The target is a bacterial NADP-dependent oxidoreductase domain-containing protein: MRAVLFKNGRRVCPIGQGTYLMGRRRSEEVRALRRGVELGMEVIDTAEMYGTEDLVGEAVRGCRERAFLVSKVLPENADYAGTKRACEGSLRRLGTDYIDLYLLHWKGSFPISETVRAMAELKREERSMWRKISAALMWS

The starting binder is a nanobody, numbered sequentially along its chain: QVQLVESGGGLVQAEGSLRLSCLVSGDIPELIYVGWYRQAPGKQREFVARIEGVNKIKYADSVRGRFTISKDNSKKTLYLQMGSLQPEDTAVYYCRLLYFGEYWGQGTQVTVSS

Backbone model:
């Protein structure tokens, strides 16, 4: 399957960099992520669950516009108010005012409609405020 | 299938120590979002401690400095070392794992006598 990602009218390579299990060798891992962006692997996949958002934030400091950041809300946080708070937390840990793609990590016990409503609002805020928040529709 | 089994609970005097274990069985490659919750009689279940990713650790304020969470991924076991125990720590302690779903153990009773 060919996934097509766009940012600022430019196609972004869908083959990216995972951060699952990062954190043991932070300096090396930060350098590897940054090097990957330089080599055209601009997608960086993180999540509040992985504990790597701060590491990713360090890696993209100074080149945030080149990176395509993916993060994810945990299902336990994914009611309406929880999704908004979780997104704000992810933005703080990443050190940025937007996320390129924001997902529900998997379906939990909250109605998906609450999560979708929150994500739609987060996406609208990005469109009405410069560099506020980018959000995408939830995946399950 | 994934199952969590807690052990190590019991009766202990105030200021004592206990070590809880949670054995995770099933096809789980890594314990990256695992933690402990507790529920005292007549109260809601509350967060105690959690490991996020490889080395991010969070504690409830009520246990910080007294409890230590750790894991041994090769044994798929989560631990809670509880020190300076007080009667208000009396509760059923539950192990919790997130891995494309939410899994809970059956709980182990901790009773702290004055």
């Amino acid at each position: 399957m060919r996934a097509v990602l766009f940012k600022n009218g430019r196609r972004v390579c869908p083959i990216g960099q995972g951060t699952y299990l990062m954190g043991r060798r932070r300096s090396e891992e930060v350098r590897a992520l940054r090097r990957g962006v330089e080599l055209g692997m601009e997608v960086i996949d993180t999540a509040e669950m992985y504990g790597t958002e701060d590491l990713v934030g360090e890696a993209v400091r100074g080149c945030r516009e080149r990176a395509f950041l993916v993060s994810k809300v945990l299902p336990e946080n994914a009611d309406y108010a929880g999704t908004k708070r979780a997104c704000e937390g992810s933005l703080r840990r990443l050190g940025t005012d937007y996320i390129d793609l924001y997902l529900l990590h998997w379906k939990g016990s909250f109605p998906i409609s609450e999560t979708v409503r929150a994500m739609a609002e987060l996406k609208r805020e990005e469109r009405s405020m410069w560099r506020k928040i980018s959000a995408a529709l939830m995946w399950s | 299938q994934v199952q969590l089994v807690e052990s190590g609970g019991g009766l202990v005097q105030a200021e004592g120590s206990l070590r809880l274990s949670c054995l995770v069985s099933g096809d789980i490659p890594e314990l990256i979002y695992v933690g402990w919750y507790r529920q005292a009689p007549g109260k809601q279940r509350e967060f105690v401690a959690r490991i996020e990713g490889v080395n991010k650790i969070k504690y409830a304020d009520s246990v910080r400095g007294r409890f230590t969470i750790s894991k041994d991924n090769s044994k798929k076991t989560l631990y809670l070392q509880m020190g300076s125990l007080q009667p208000e720590d009396t509760a059923v302690y539950y192990c919790r794992l997130l891995y494309f779903g939410e899994y809970w153990g059956q709980g182990t009773q901790v009773t702290v006598s004055s």

The site on the target combines helix residues R26, E48, M49, Y50, D54 and E76 with loop residues Y20 to R24, G51, L74 and W106. The nanobody meets it with all three binding loops, CDR1, CDR2 and CDR3, and serves as the first lead. Every structure and outcome here comes from a prediction model, and real binding may differ. Each swap is made in the binder.

Q: G53 in CDR2 lightly brushes the target's M49 and Y50. If I introduce G53->S, does predicted binding go down?

A: Yes, it drops sharply, and the model finds no reliable way to dock the mutant. Glycine fits tight spaces and unusual backbone angles, so even serine may crowd or distort this loop.

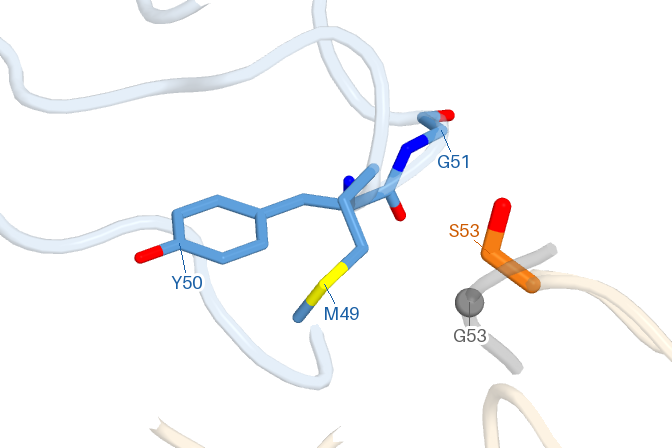
G53->S beside the target's M49, Y50 and G51, with the old side chain in gray, the new one in orange and target residues in blue. Each close-up shows one of several predicted models, with close polar atoms joined by dashes; the text goes by what most predictions agree on, which may be fewer bonds.

Q: E52 in CDR2 grazes the target's M49, Y50 and G51, while R96 in CDR3 forms a salt bridge with its E76. Is E52->I/R96->K predicted to be a poorer binder than the current lead?

A: No, it is expected to bind better, and it becomes the lead. I52 grazes the same residues plus E48, K96 keeps the salt bridge, and the binder's Y33 gains a hydrogen bond to E76. Removing a negative charge near the target's E48 and M49 may help, but neither swap can be credited alone.

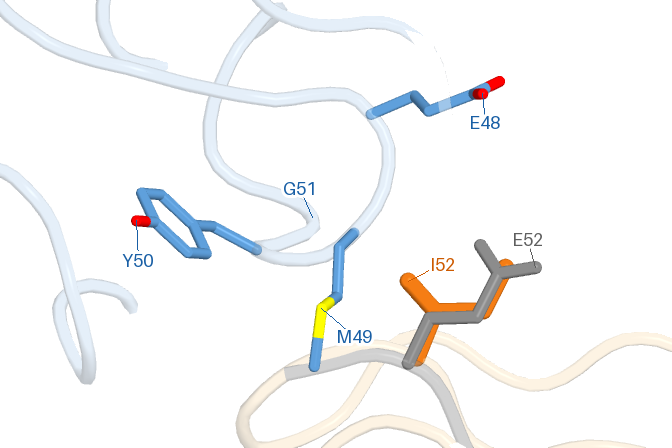
E52->I with the target's E48, M49, Y50 and G51.

Q: Y33 in CDR1 rests against the target's M49 and L74 and hydrogen-bonds to E76. For Y33->F, which way does predicted binding move?

A: Downward, so the lead stays. F33 keeps the packing but has no hydroxyl to offer E76. That polar tip seems useful where a greasy patch borders an acid.

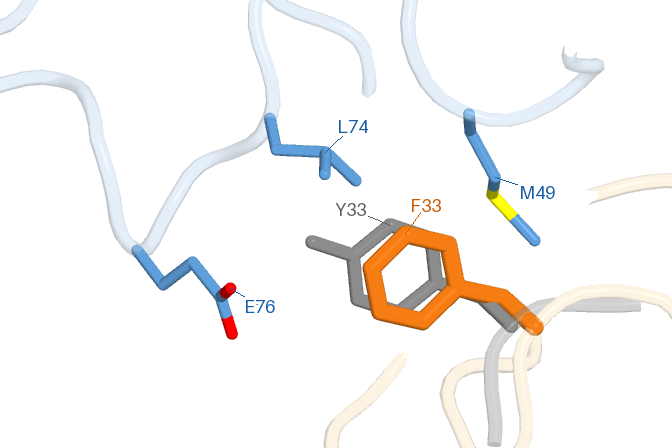
Y33->F with the target's M49, L74 and E76.

Q: G101 in CDR3 makes only glancing contact with the target's W106. If I introduce G101->Y, does modelled binding go down?

A: Yes, steeply, and the swap is dropped. Y101 still only skims W106, although the backbone of the binder's F100 gains a hydrogen bond to it. The contacts do not explain the loss; perhaps the loop needs glycine's flexibility.

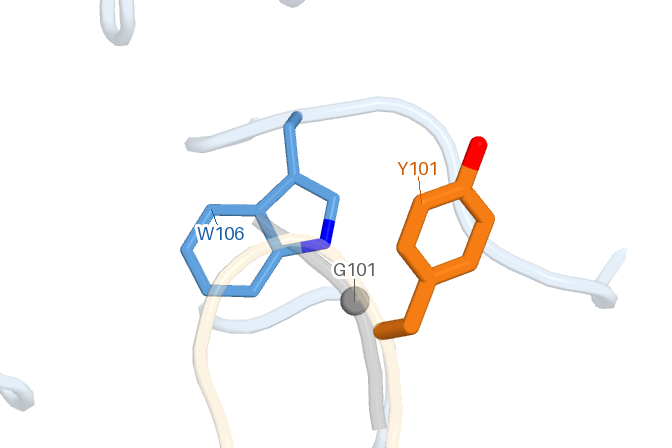
G101->Y with the target's W106.

Q: E30 in CDR1 lies against the target's L21 and forms a salt bridge with R24, while F100 in CDR3 leans on its W106. Is E30->Y/F100->P expected to bind more poorly than the current lead?

A: No, it is a better binder in the model, and both swaps carry forward. Y30 keeps the L21 contact without the salt bridge, and P100 only brushes W106 and S140. Tyrosine may suit the leucine, or proline may steady CDR3, but the contacts show no obvious gain and the two effects cannot be separated.

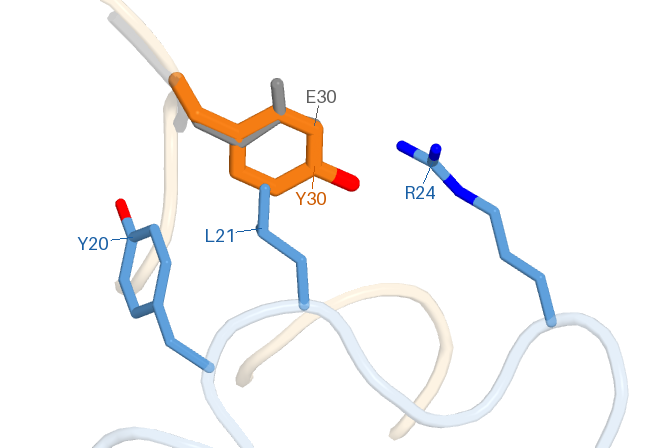
E30->Y with the target's Y20, L21 and R24.

Q: In this new lead, Y33 still touches the target's M49 and L74 and hydrogen-bonds to E76. Which direction does predicted binding take with Y33->F now?

A: Downward, this time by a wide margin, and tyrosine stays. F33 again keeps the packing and loses the hydrogen bond, while the binder's I32 picks up contact with the target's Y50. A loss in both backgrounds strengthens the case for the hydroxyl.

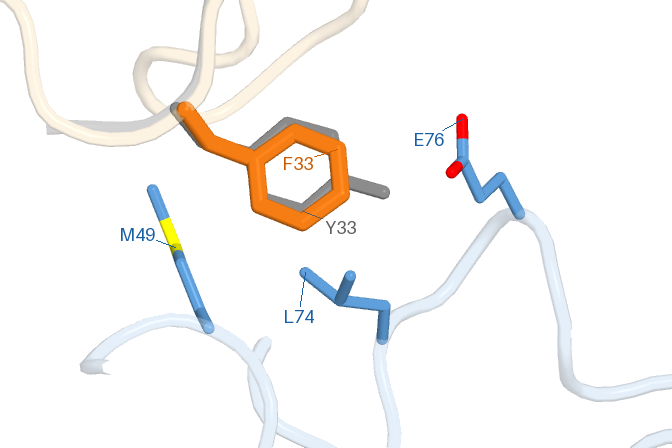
Y33->F with the target's M49, L74 and E76.

Q: I52 now sits against the target's M49, and P100 skims its W106 and S140. If I introduce I52->F/P100->V, does computed binding go down?

A: Yes, it falls, and the lead is unchanged. F52 lies on G51 instead of M49, V100 has no lasting contact, and the binder's N55 loses its hydrogen bond to the backbone of the target's G23. The ring may be too bulky for CDR2, though losing the proline could also be responsible.

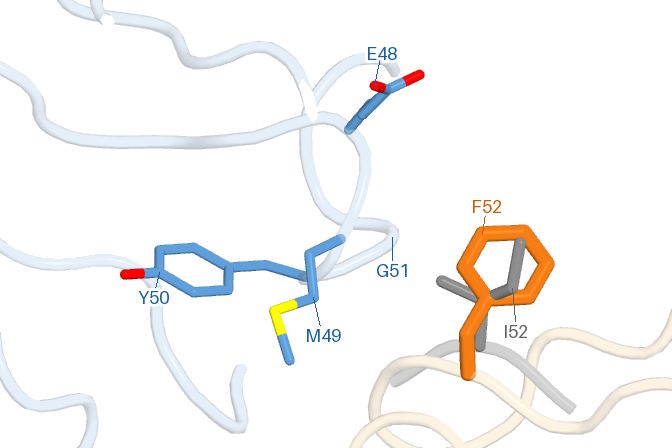
I52->F with the target's E48, M49, Y50 and G51.

Q: In CDR2, I52 contacts the target's M49, and V54 lies across its L21, G23 and R24. Is I52->V/V54->I predicted to be a poorer binder than the current lead?

A: No, it comes out about equivalent, and the lead stays. V52 still reaches M49, and I54 keeps L21 and R24 but not G23. The binder's N55 again loses its bond to G23, so that bond seems dispensable here. Both swaps keep a branched, greasy side chain, which probably explains the tolerance.

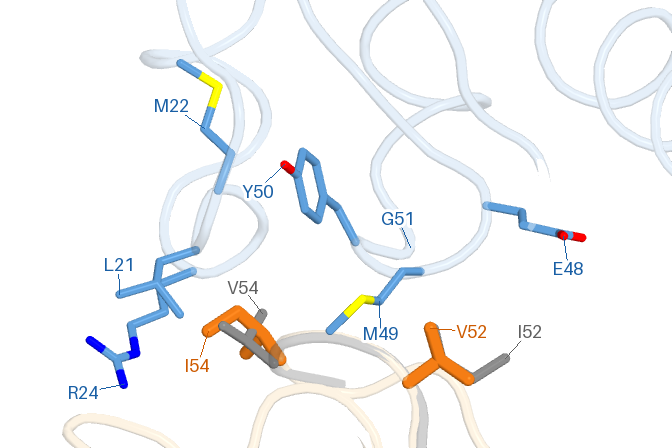
I52->V/V54->I with the target's L21, M22, R24, E48, M49, Y50 and G51.

Q: G101 sits at the edge of the target's W106. For G101->E, which way does predicted binding move?

A: Steeply downward, with no trustworthy docked structure, so the swap is discarded. Glutamate is chemically very unlike tyrosine, which suggests that the shared problem is giving up glycine.

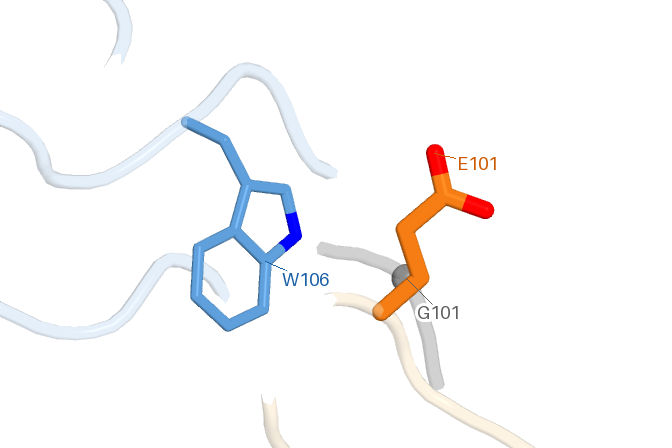
G101->E, overlaid on the lead's pose, with the target's W106.

Q: Aspartate is a shorter acid to place at that same light contact with the target's W106. If I introduce G101->D, does modelled binding go down?

A: Yes, it plunges, and again the model cannot place the binder with confidence. Glycine stays. CDR3 probably needs either the free space or the backbone shape it allows.

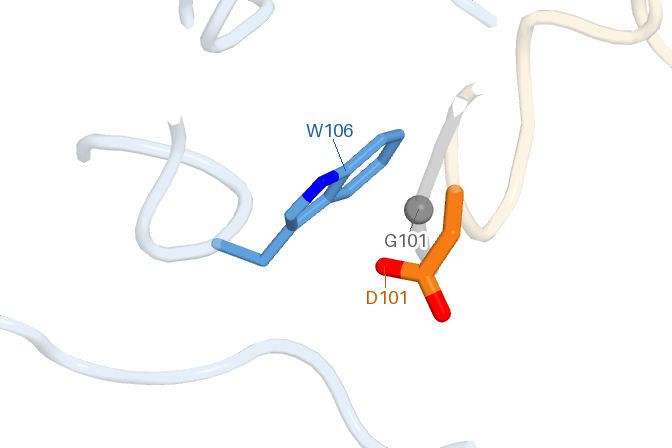
G101->D, overlaid on the lead's pose, with the target's W106.

Q: P29 in CDR1 has no consistent contact with the target. Is P29->D expected to be a poorer binder than the current lead?

A: No, it is predicted to bind better, and it takes over as lead. D29 hydrogen-bonds to the target's Y20 and also rests against it. A short carboxylate is a good hydrogen-bond acceptor, and this lone swap appears to put an idle position to work.

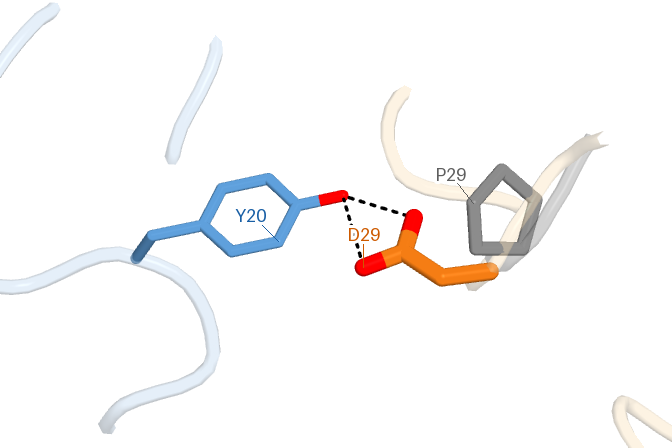
P29->D with the target's Y20.

Q: I32 in CDR1 nestles against the target's Y20 and M49, and V54 covers its L21, G23 and R24. For I32->P/V54->I, which way does predicted binding go?

A: Strongly downward, so neither swap is kept. Both new residues retain the old partners, but the binder's D29 loses its hold on Y20, and N55 loses its bond to G23. Since V54->I was tolerated in an earlier pairing, the likelier cause is proline reshaping CDR1, though it is not tested alone.

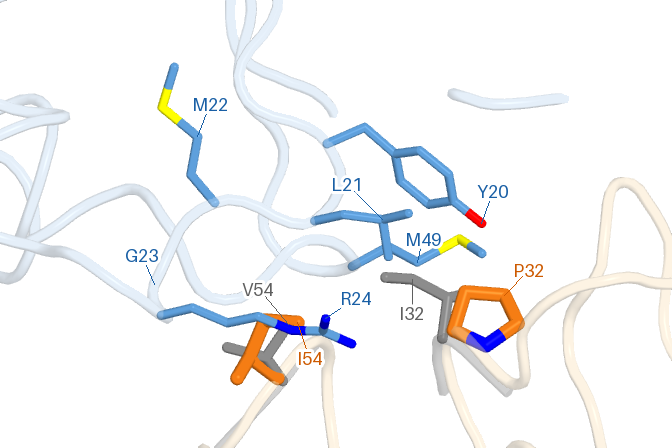
I32->P/V54->I with the target's Y20, L21, M22, G23, R24 and M49.

Q: K56 in CDR2 forms a salt bridge with the target's D54 and a hydrogen bond to its G51 backbone, close to its positively charged R26. P100 now grazes the target's M49 and W106. If I introduce K56->R/P100->V, does computed binding go down?

A: Yes, drastically. No dependable complex emerges, and the lead stands. Arginine keeps the charge, but its broad head may fit poorly near R26. P100->V also featured in an earlier loss, so the blame remains uncertain.

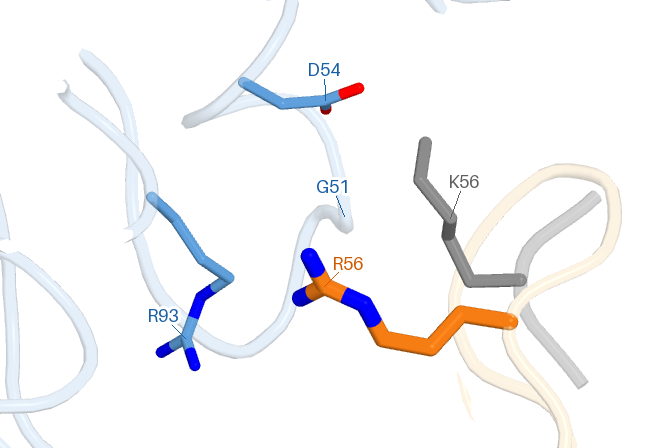
K56->R with the target's G51, D54 and R93.

Q: In the current lead, Y33 packs against the target's M49 and L74, though its hydrogen bond to E76 no longer shows. Is Y33->H predicted to be a poorer binder?

A: Yes, a poorer binder in the model, and it is set aside. H33 holds M49 but loses L74. Histidine is polar but shorter, so tyrosine's reach seems to matter as well as its hydroxyl.

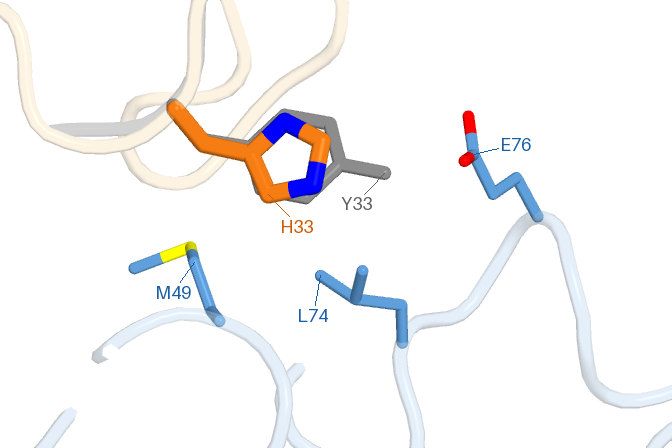
Y33->H with the target's M49, L74 and E76.

Q: Y30 leans on the target's L21, and Y33 spans its M49 and L74. For Y30->F/Y33->S, what is the direction of predicted binding?

A: Far downward, with no convincing docked arrangement, so both tyrosines remain. Serine has a hydroxyl but no ring to carry it across the greasy patch. That fits the other losses at position 33, although Y30->F may contribute.

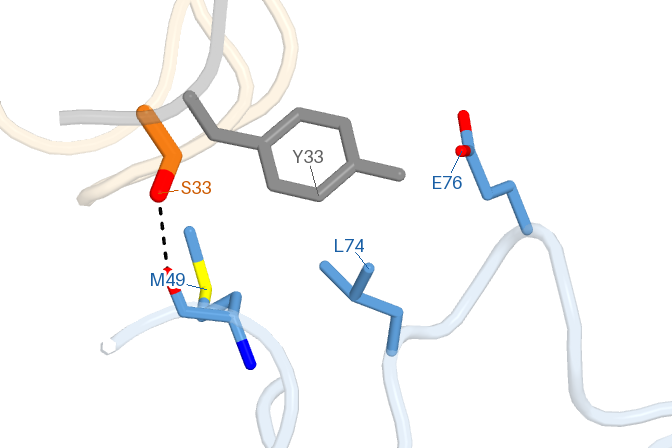
Y33->S with the target's M49, L74 and E76.

Q: I32 contacts the target's Y20 and M49, while P100 lightly touches its M49 and W106. If I introduce I32->V/P100->F, does modelled binding go down?

A: Yes, it drops heavily, and the lead is retained. V32 keeps Y20 but loses M49, and F100 finds no stable partner. The binder's D29 lets go of Y20 and its V54 leaves L21, while its Y30 gains R24 and its L98 gains M49. The interface appears to shift, which could stem from either the shorter valine or the lost proline.

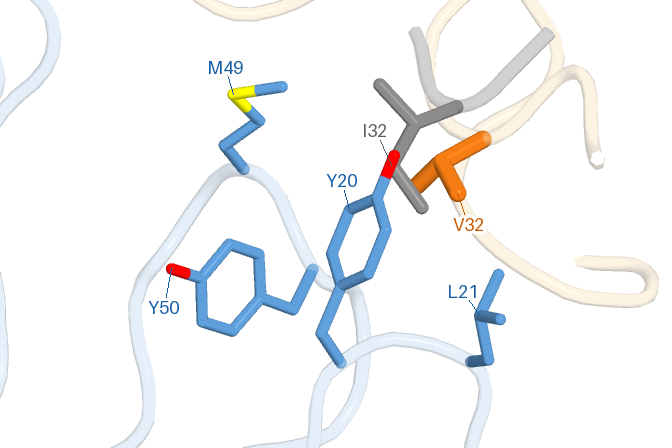
I32->V with the target's Y20, L21, M49 and Y50.

The best design overall carries P29->D/E30->Y/E52->I/R96->K/F100->P. It is predicted to bind far better than the start, with a confidently modelled interface.

Its sequence is: QVQLVESGGGLVQAEGSLRLSCLVSGDIDYLIYVGWYRQAPGKQREFVARIIGVNKIKYADSVRGRFTISKDNSKKTLYLQMGSLQPEDTAVYYCKLLYPGEYWGQGTQVTVSS

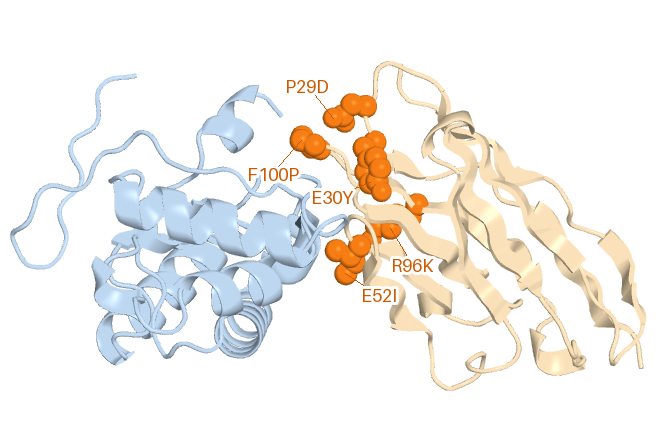
The whole final complex, with the target in pale blue, the binder in pale orange and side chains that differ from the start as orange spheres.

For this target, the predictions favor greasy and aromatic side chains over its exposed nonpolar residues. The binder's I32 bridges Y20 and M49, Y33 spans M49 and L74, and L98 covers L74 and W106. Y30 and V54 meet the target's L21, and a branched aliphatic residue at binder position 52 meets M49. Around these, the model favors polar partners: D29 for the target's Y20, K56 for its D54 and G51 backbone, and K96 for its E76. The evidence is firmest for D29 and Y33, which are each tested by single swaps.

The predictions argue against replacing the binder's G53 or G101, however little they touch, and against shrinking Y33 or removing its hydroxyl. With less certainty, because those swaps come in pairs, they also favor keeping I32, K56 and P100 and avoiding a bulky ring at position 52.